A tyrosine on a helix of the target, a lysozyme inhibitor LprI-like N-terminal domain-containing protein from Diaphorobacter, lay at the centre of the site addressed by a 90-residue minibinder. Every structure and binding outcome described here was computed, not measured.

Target sequence: MRPLLLLVSISLIVPLSSMAQRDPNTENTCYARLNHDNVRACIKEQAASADKELVSAEKLLAATLKQERHNAAAQHLTQANARYRQYRKAQCAFQADAASGKKSAPDREMLCTTALDLQRAKDLKTTTEMLRGSEK

Starting binder sequence: MEDIKRAARLLQRGTEKASLISRKLHEMAEDDDPENNMEELIRKLEEIQKARGLEDEPEYNEILSLLKEIDESGEVSSLEELIELMEKAA

A model of the two together, with the target as the first chain:
Amino acid sequence: MRPLLLLVSISLIVPLSSMAQRDPNTENTCYARLNHDNVRACIKEQAASADKELVSAEKLLAATLKQERHNAAAQHLTQANARYRQYRKAQCAFQADAASGKKSAPDREMLCTTALDLQRAKDLKTTTEMLRGSEK
Amino acid sequence: MEDIKRAARLLQRGTEKASLISRKLHEMAEDDDPENNMEELIRKLEEIQKARGLEDEPEYNEILSLLKEIDESGEVSSLEELIELMEKAA
């Protein structure tokens, strides 16, 4: 009999991941550095890289929609991208403010934006791949 | 000291368990609160361990044990000093 399965399934790592928009690869890379300034520089670099990846994914999907004459979807993508940036700013400001008064608050904000941007870039790339695959 | 060198080596591995500990250490060290000392770090890491079910994780237990030995030695007066010594030893 395994009554612990009910409790374990609820207490699995999932709740922690869902509560704190985290990219484990970024944290593993950056917090392997011992020096504070090096950790912060790494976090800033990862945030810039994630933004670049998002912008690239946005551009590719927009071009794909226009090539396939999905003009209404392209207009809605433009609106969705703009509203995503509003959401990202508010959500990650909330995460930083939850650390209120701590010097690490800017790091938490950048970690949050990195996680959100990488997830959205992945979602946009998946949509692009599905559109291109269904055409043939 | 050897415990400090080994803790530095383990925290630099870039594993999820080491990163949990390193993140908490860096966050507490940046807060200039004197209550954020070795004893408080260890207590919070034990809370995280329990909350995340990491009691049987060898890597987490090894790093935690090293931090306890470093605390008992009395050679580190602050979390900032621990980070400095680990950086020098690495």

That tyrosine, Tyr31, met the binder's second helix through Ser22, Arg23 and His26. Binder Ser19 hydrogen-bonded to target Asn28, while Gln12, His26 and Met86 gathered around target Leu34. Binder Glu30 and Asp32 formed salt bridges with target Arg40 and Lys103, respectively. Each mutant was made from, and compared with, the running best, initially the starting design.

## Mutant 1: position 8

A8M was predicted to impair binding. In the binder's first helix, Ala8 had only grazed target Leu34, whereas methionine packed against it. Binder Glu87 also reached Leu34, and binder Glu16 gained a salt bridge to target Arg22. These apparently favourable contacts did not explain the decline.

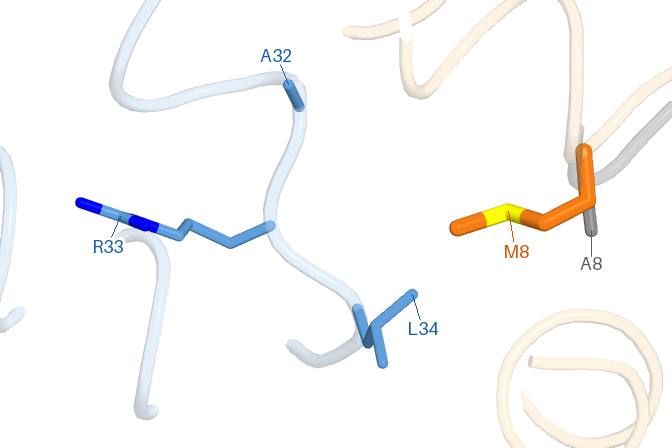
A8M near target Ala32, Arg33 and Leu34, with the old side chain gray, the new one orange and target residues blue. Throughout, dashed lines are the polar contacts of just the one model drawn; the description keeps to bonds found in a majority of the models.

## Mutant 2: positions 20 and 23

L20V/R23Q left predicted affinity essentially unchanged. In the second helix, valine gave up Leu20's marginal contact with target Arg22. Gln23 still packed on target Tyr31 but lost arginine's salt bridge to target Glu27, and binder His26 lost its hydrogen bond to the target's Leu34 backbone. Removing a positive charge near target Arg22 and Arg108 may have offset these losses.

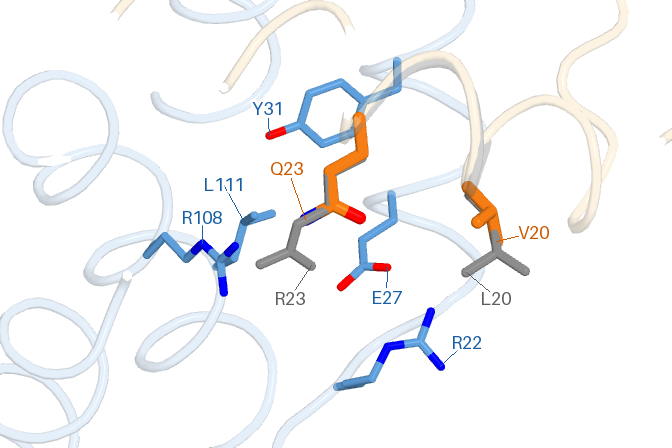
L20V/R23Q with target Arg22, Glu27, Tyr31 and Arg108.

## Mutant 3: positions 12 and 30

Q12W/E30N was expected to be a much weaker binder. Tryptophan extended the first helix's contact from target Leu34 to Ala32. Asn30 hydrogen-bonded to target His36 and the Lys103 backbone, but lacked glutamate's salt bridge to Arg40. Either the lost charge pair or the bulky indole could have been responsible.

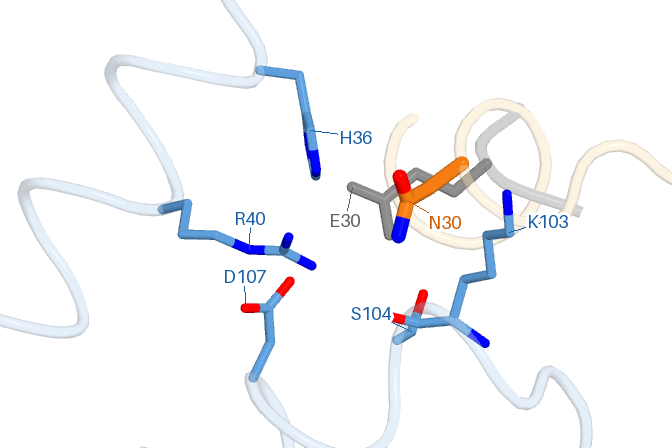
E30N among target His36, Arg40, Lys103 and Asp107.

## Mutant 4: position 19

With S19E, predicted affinity decreased sharply. The binder's serine had nestled against target Asn28 and hydrogen-bonded to it, and the mutant could not be docked with confidence. A longer, charged side chain probably did not fit this close polar contact, which also lay near the target's acidic Glu27.

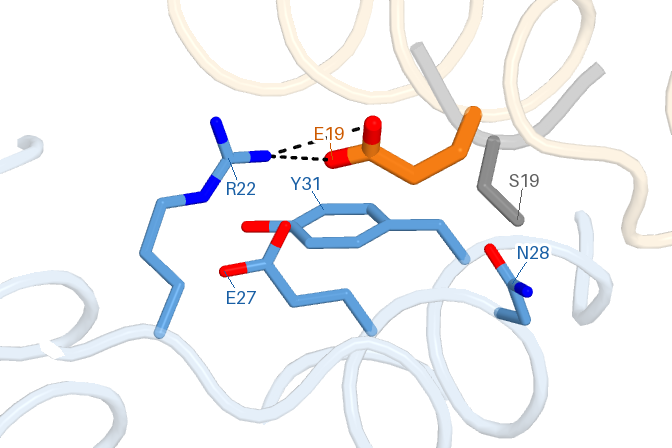
S19E with target Glu27, Asn28 and Tyr31.

## Mutant 5: position 14

G14Y was predicted to be severely damaging. Gly14, in the loop between the binder's first two helices, had just brushed target Asn28 and Ala32. No reliable binding arrangement emerged with tyrosine, perhaps because the ring needed more room or the loop depended on glycine's backbone freedom.

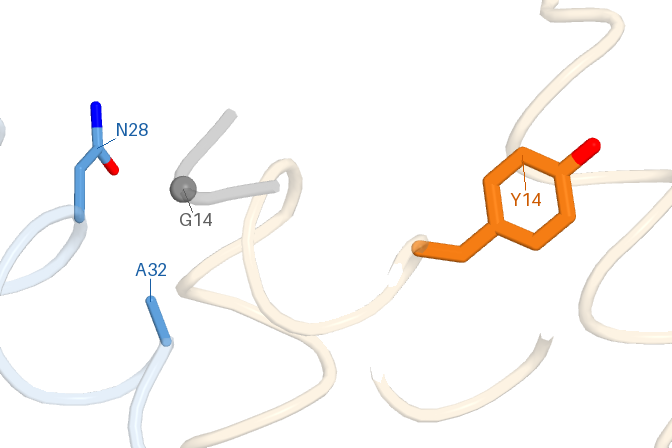
G14Y laid onto the earlier design's pose, beside target Asn28 and Ala32.

## Mutant 6: positions 27 and 29

E27V/A29G was predicted to bind far more weakly. Binder Glu27 had rested on target Ser104, and Ala29 had lightly touched target His36. The mutant's placement was too uncertain to assign new contacts. Both valine and glycine favour helices less than the residues they replaced, so the main binding helix may have been destabilised.

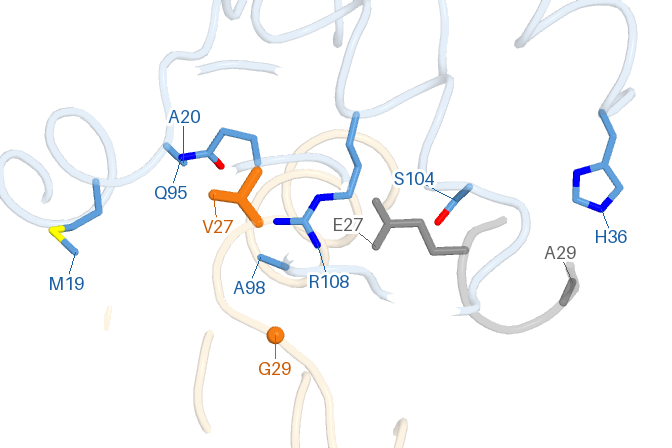
E27V/A29G laid onto the earlier design's pose, with target His36, Ser104 and Arg108.

## Mutant 7: positions 23 and 52

R23M/R52N was predicted to be tolerated, with no clear gain. Met23 preserved the packing on target Glu27 and Tyr31 without the salt bridge. In the third helix, Asn52 made no stable target contact, where arginine had approached target Arg22. As with Gln23, reduced repulsion may have balanced the lost charge pair.

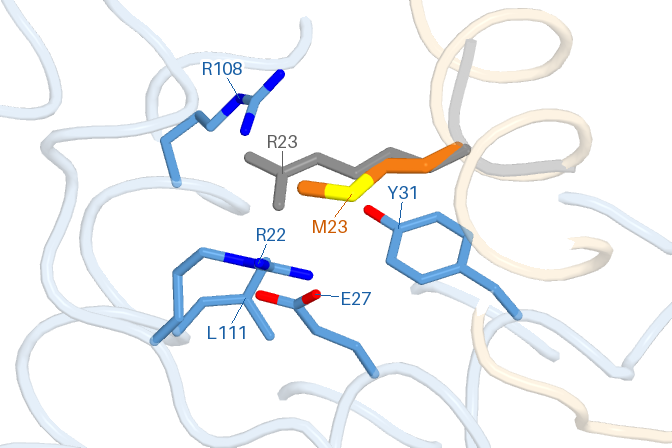
R23M with target Arg22, Glu27, Tyr31 and Arg108.

## Mutant 8: positions 12 and 79

Q12M/L79P was predicted to improve binding, and became the running best. Met12 packed on target Leu34 as glutamine had, but offered a flexible, nonpolar side chain that plausibly suited leucine better. Position 79, in the fifth helix, had no lasting target contact before or after.

Binder His26 moved its backbone hydrogen bond from target Leu34 to Arg33, and binder Asp31 settled against target Gly101. Binder Arg23 drew away from target Arg108 and stopped packing on Glu27. Neither substitution was tested alone, so the gain belonged to the pair.

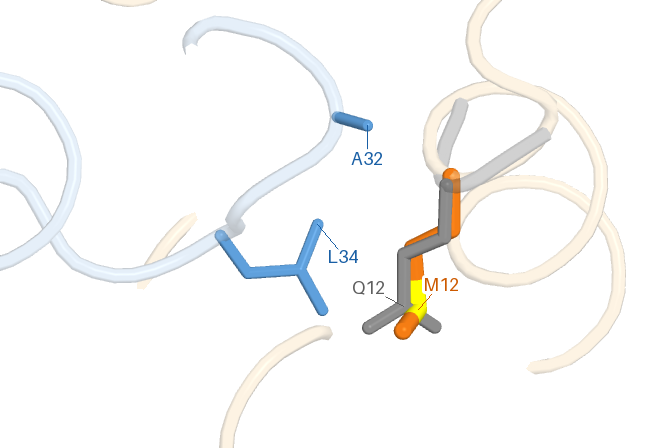
Q12M beside target Ala32 and Leu34.

## Mutant 9: position 42

I42V made no appreciable difference to predicted affinity. Neither isoleucine nor the smaller valine engaged the target from this part of the binder's third helix.

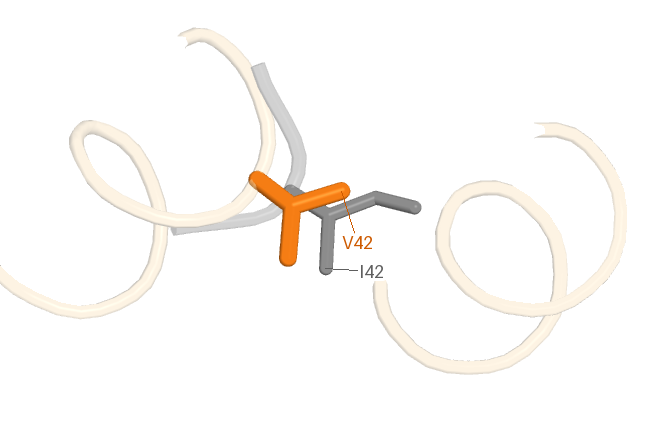
I42V, with no target residue close enough to be drawn.

## Mutant 10: positions 16 and 19

E16L/S19N was predicted to impair binding severely. Leu16 lost the contact that glutamate had made with target Pro24. Asn19 hydrogen-bonded to the backbone of target Asn28 and packed on Tyr31, no longer on Asn28. Binder Glu27 met target Ser104, but binder Arg23 and Lys24 came near the like-charged target Arg108. Together with S19E, this suggested that position 19 needed a small residue, although E16L may have contributed.

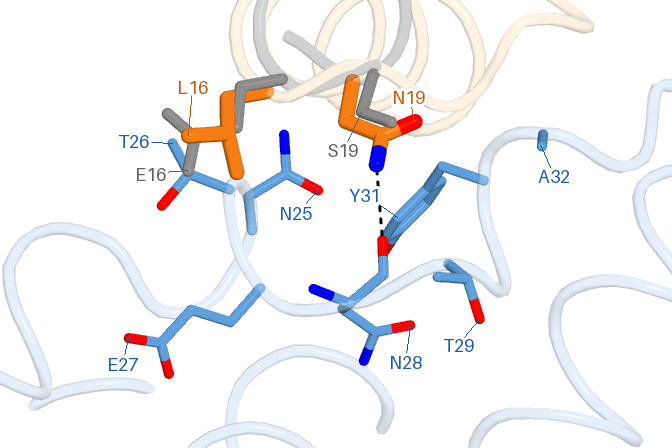
E16L/S19N with target Glu27, Asn28, Tyr31 and Ala32.

## Mutant 11: position 52

R52Y was expected to bind about as well as the running best. Tyrosine removed a positive charge near target Arg22 but scarcely touched that residue, suggesting that the repulsion had cost little.

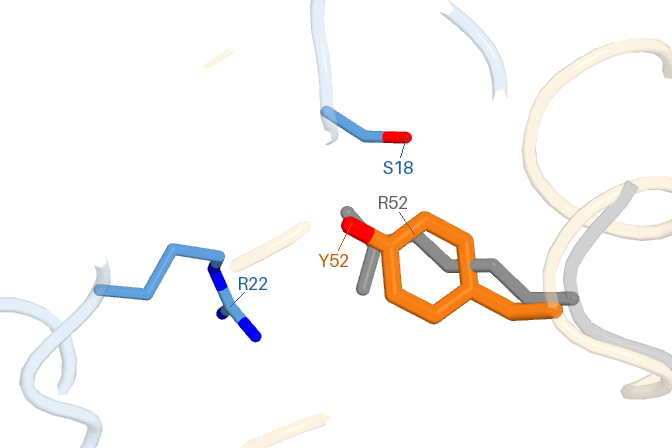
R52Y near target Ser18 and Arg22, with the old binder laid onto the new pose.

## Mutant 12: position 83

I83L was predicted to be advantageous, and joined Q12M/L79P in the running best. This fifth-helix position had packed on target His36 in the starting design, but by now only grazed Leu34, with either side chain. The contacts therefore did not account for the gain. Leucine's greater helix preference, or a better fit within the binder, may have steadied the binding surface.

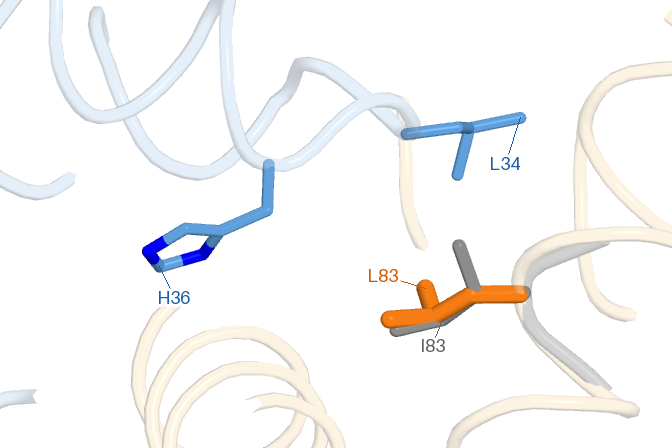
I83L near target Leu34 and His36.

## Mutant 13: position 42

I42V, now made in the design carrying Leu83, was again neutral for predicted binding. Both side chains remained clear of the target.

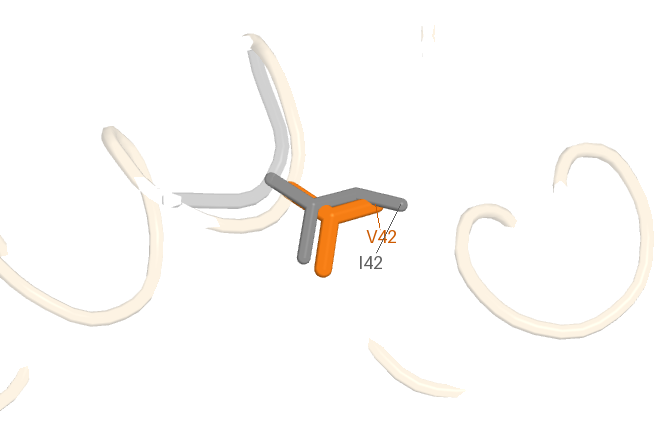
I42V, without any target residue near enough to show.

## Mutant 14: positions 2 and 44

E2S/K44E was predicted to bind neither more tightly nor more weakly. These positions in the first and third helices had no persistent target contact, which probably explained why their charges mattered little.

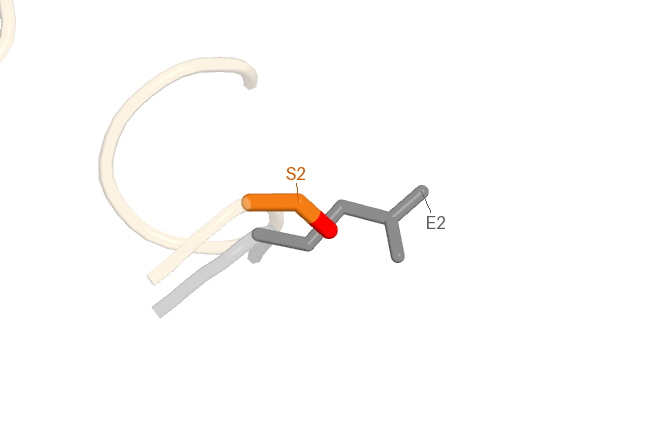
E2S, with no target residue within drawing range.

## Mutant 15: positions 14 and 27

Predicted affinity decreased with G14D/E27M. Asp14 packed on target Asn28, which glycine had only skimmed. Met27 lay against target Arg108, whereas glutamate had been at the fringe of Ser104 and Arg108. Binder Glu30 gained packing and a hydrogen bond with target His36, but binder Glu16 left target Pro24. Disturbing the glycine loop or removing an acid near a basic patch could each have outweighed the new contacts.

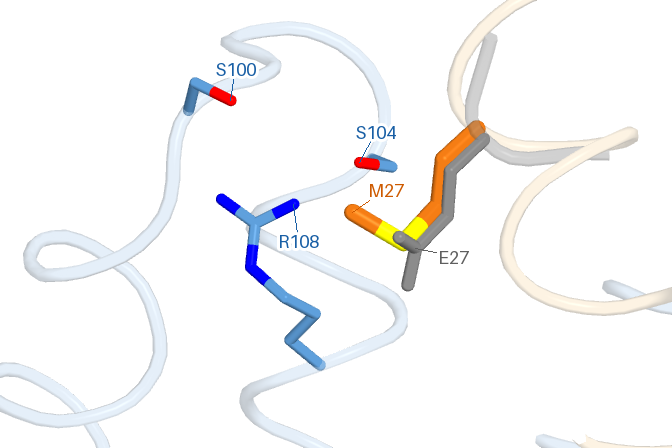
E27M with target Ser100, Ser104 and Arg108.

## Mutant 16: positions 9 and 77

R9E/S77K was predicted to be tolerated without benefit. Neither the first-helix position 9 nor the loop position 77 held a target contact in either design. Binder Glu30 again packed on and hydrogen-bonded to target His36, evidently too little to shift the outcome.

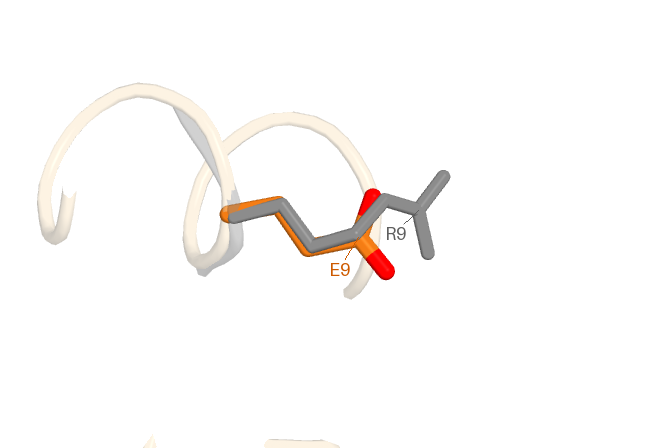
R9E, with no target residue close enough to appear.

## Mutant 17: positions 2 and 52

E2S/R52E left predicted binding much as it was. Ser2 stayed away from the target, and Glu52 formed no salt bridge with target Arg22 despite the charge reversal. Binder Ala51 came to rest on target Pro15, with no evident advantage.

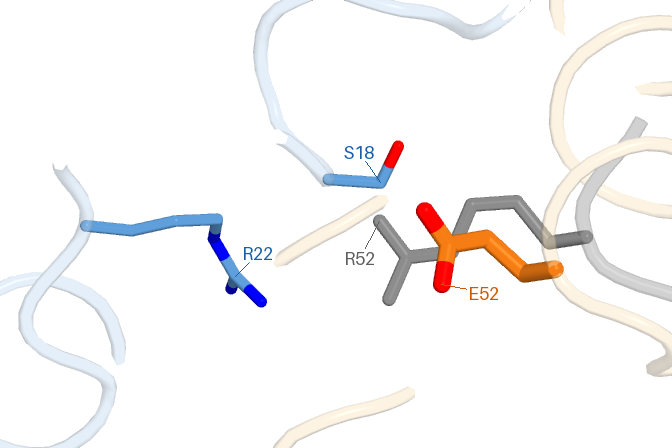
R52E near target Ser18 and Arg22.

## The resulting design

The best design overall was mutant 12, carrying Q12M/L79P/I83L. It was predicted to bind more tightly than the starting design, with a confidently modelled interface.

Final binder sequence: MEDIKRAARLLMRGTEKASLISRKLHEMAEDDDPENNMEELIRKLEEIQKARGLEDEPEYNEILSLLKEIDESGEVSSPEELLELMEKAA

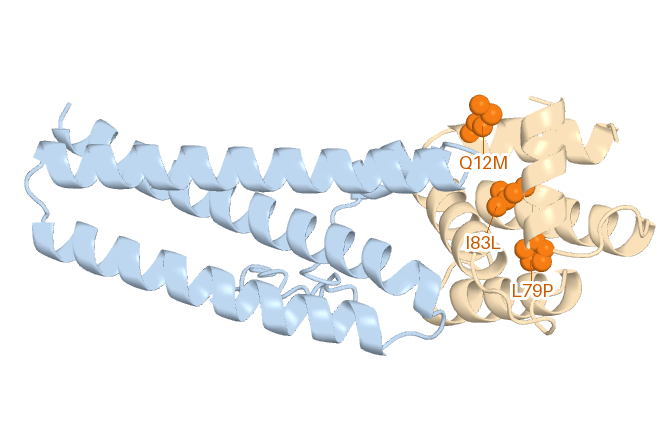
The final complex, with the target pale blue, the binder pale orange and side chains that differ from the start as orange spheres.

## What the predictions favoured

The binder's second helix carried most of the modelled interface. His26 packed among target Tyr31, Leu34, His36 and Val39, hydrogen-bonding to His36 and the Arg33 backbone, while Ser22 bonded to the Tyr31 backbone. Neither binder residue was varied, so their importance was inferred from contacts alone. The predictions favoured a small polar serine at position 19 against target Asn28, and glycine at position 14. Position 23 accepted arginine, glutamine or methionine, all long enough to pack on target Tyr31.

Around target Leu34, the preferred design placed methionines at positions 12 and 86 and leucine at 83, with Pro79 carried alongside Met12. Acidic residues at 30 and 32 paired with target Arg40 and Lys103, Glu16 packed on target Pro24, and Glu87 hydrogen-bonded to target Asn35. Binder positions 2, 9, 42, 44, 52 and 77 tolerated the substitutions tried.

The predictions argued against enlarging binder positions 8, 14 or 19. Less certainly, because these changes came in pairs, they disfavoured tryptophan at 12, glycine at 29, and removing the acids at 16, 27 or 30.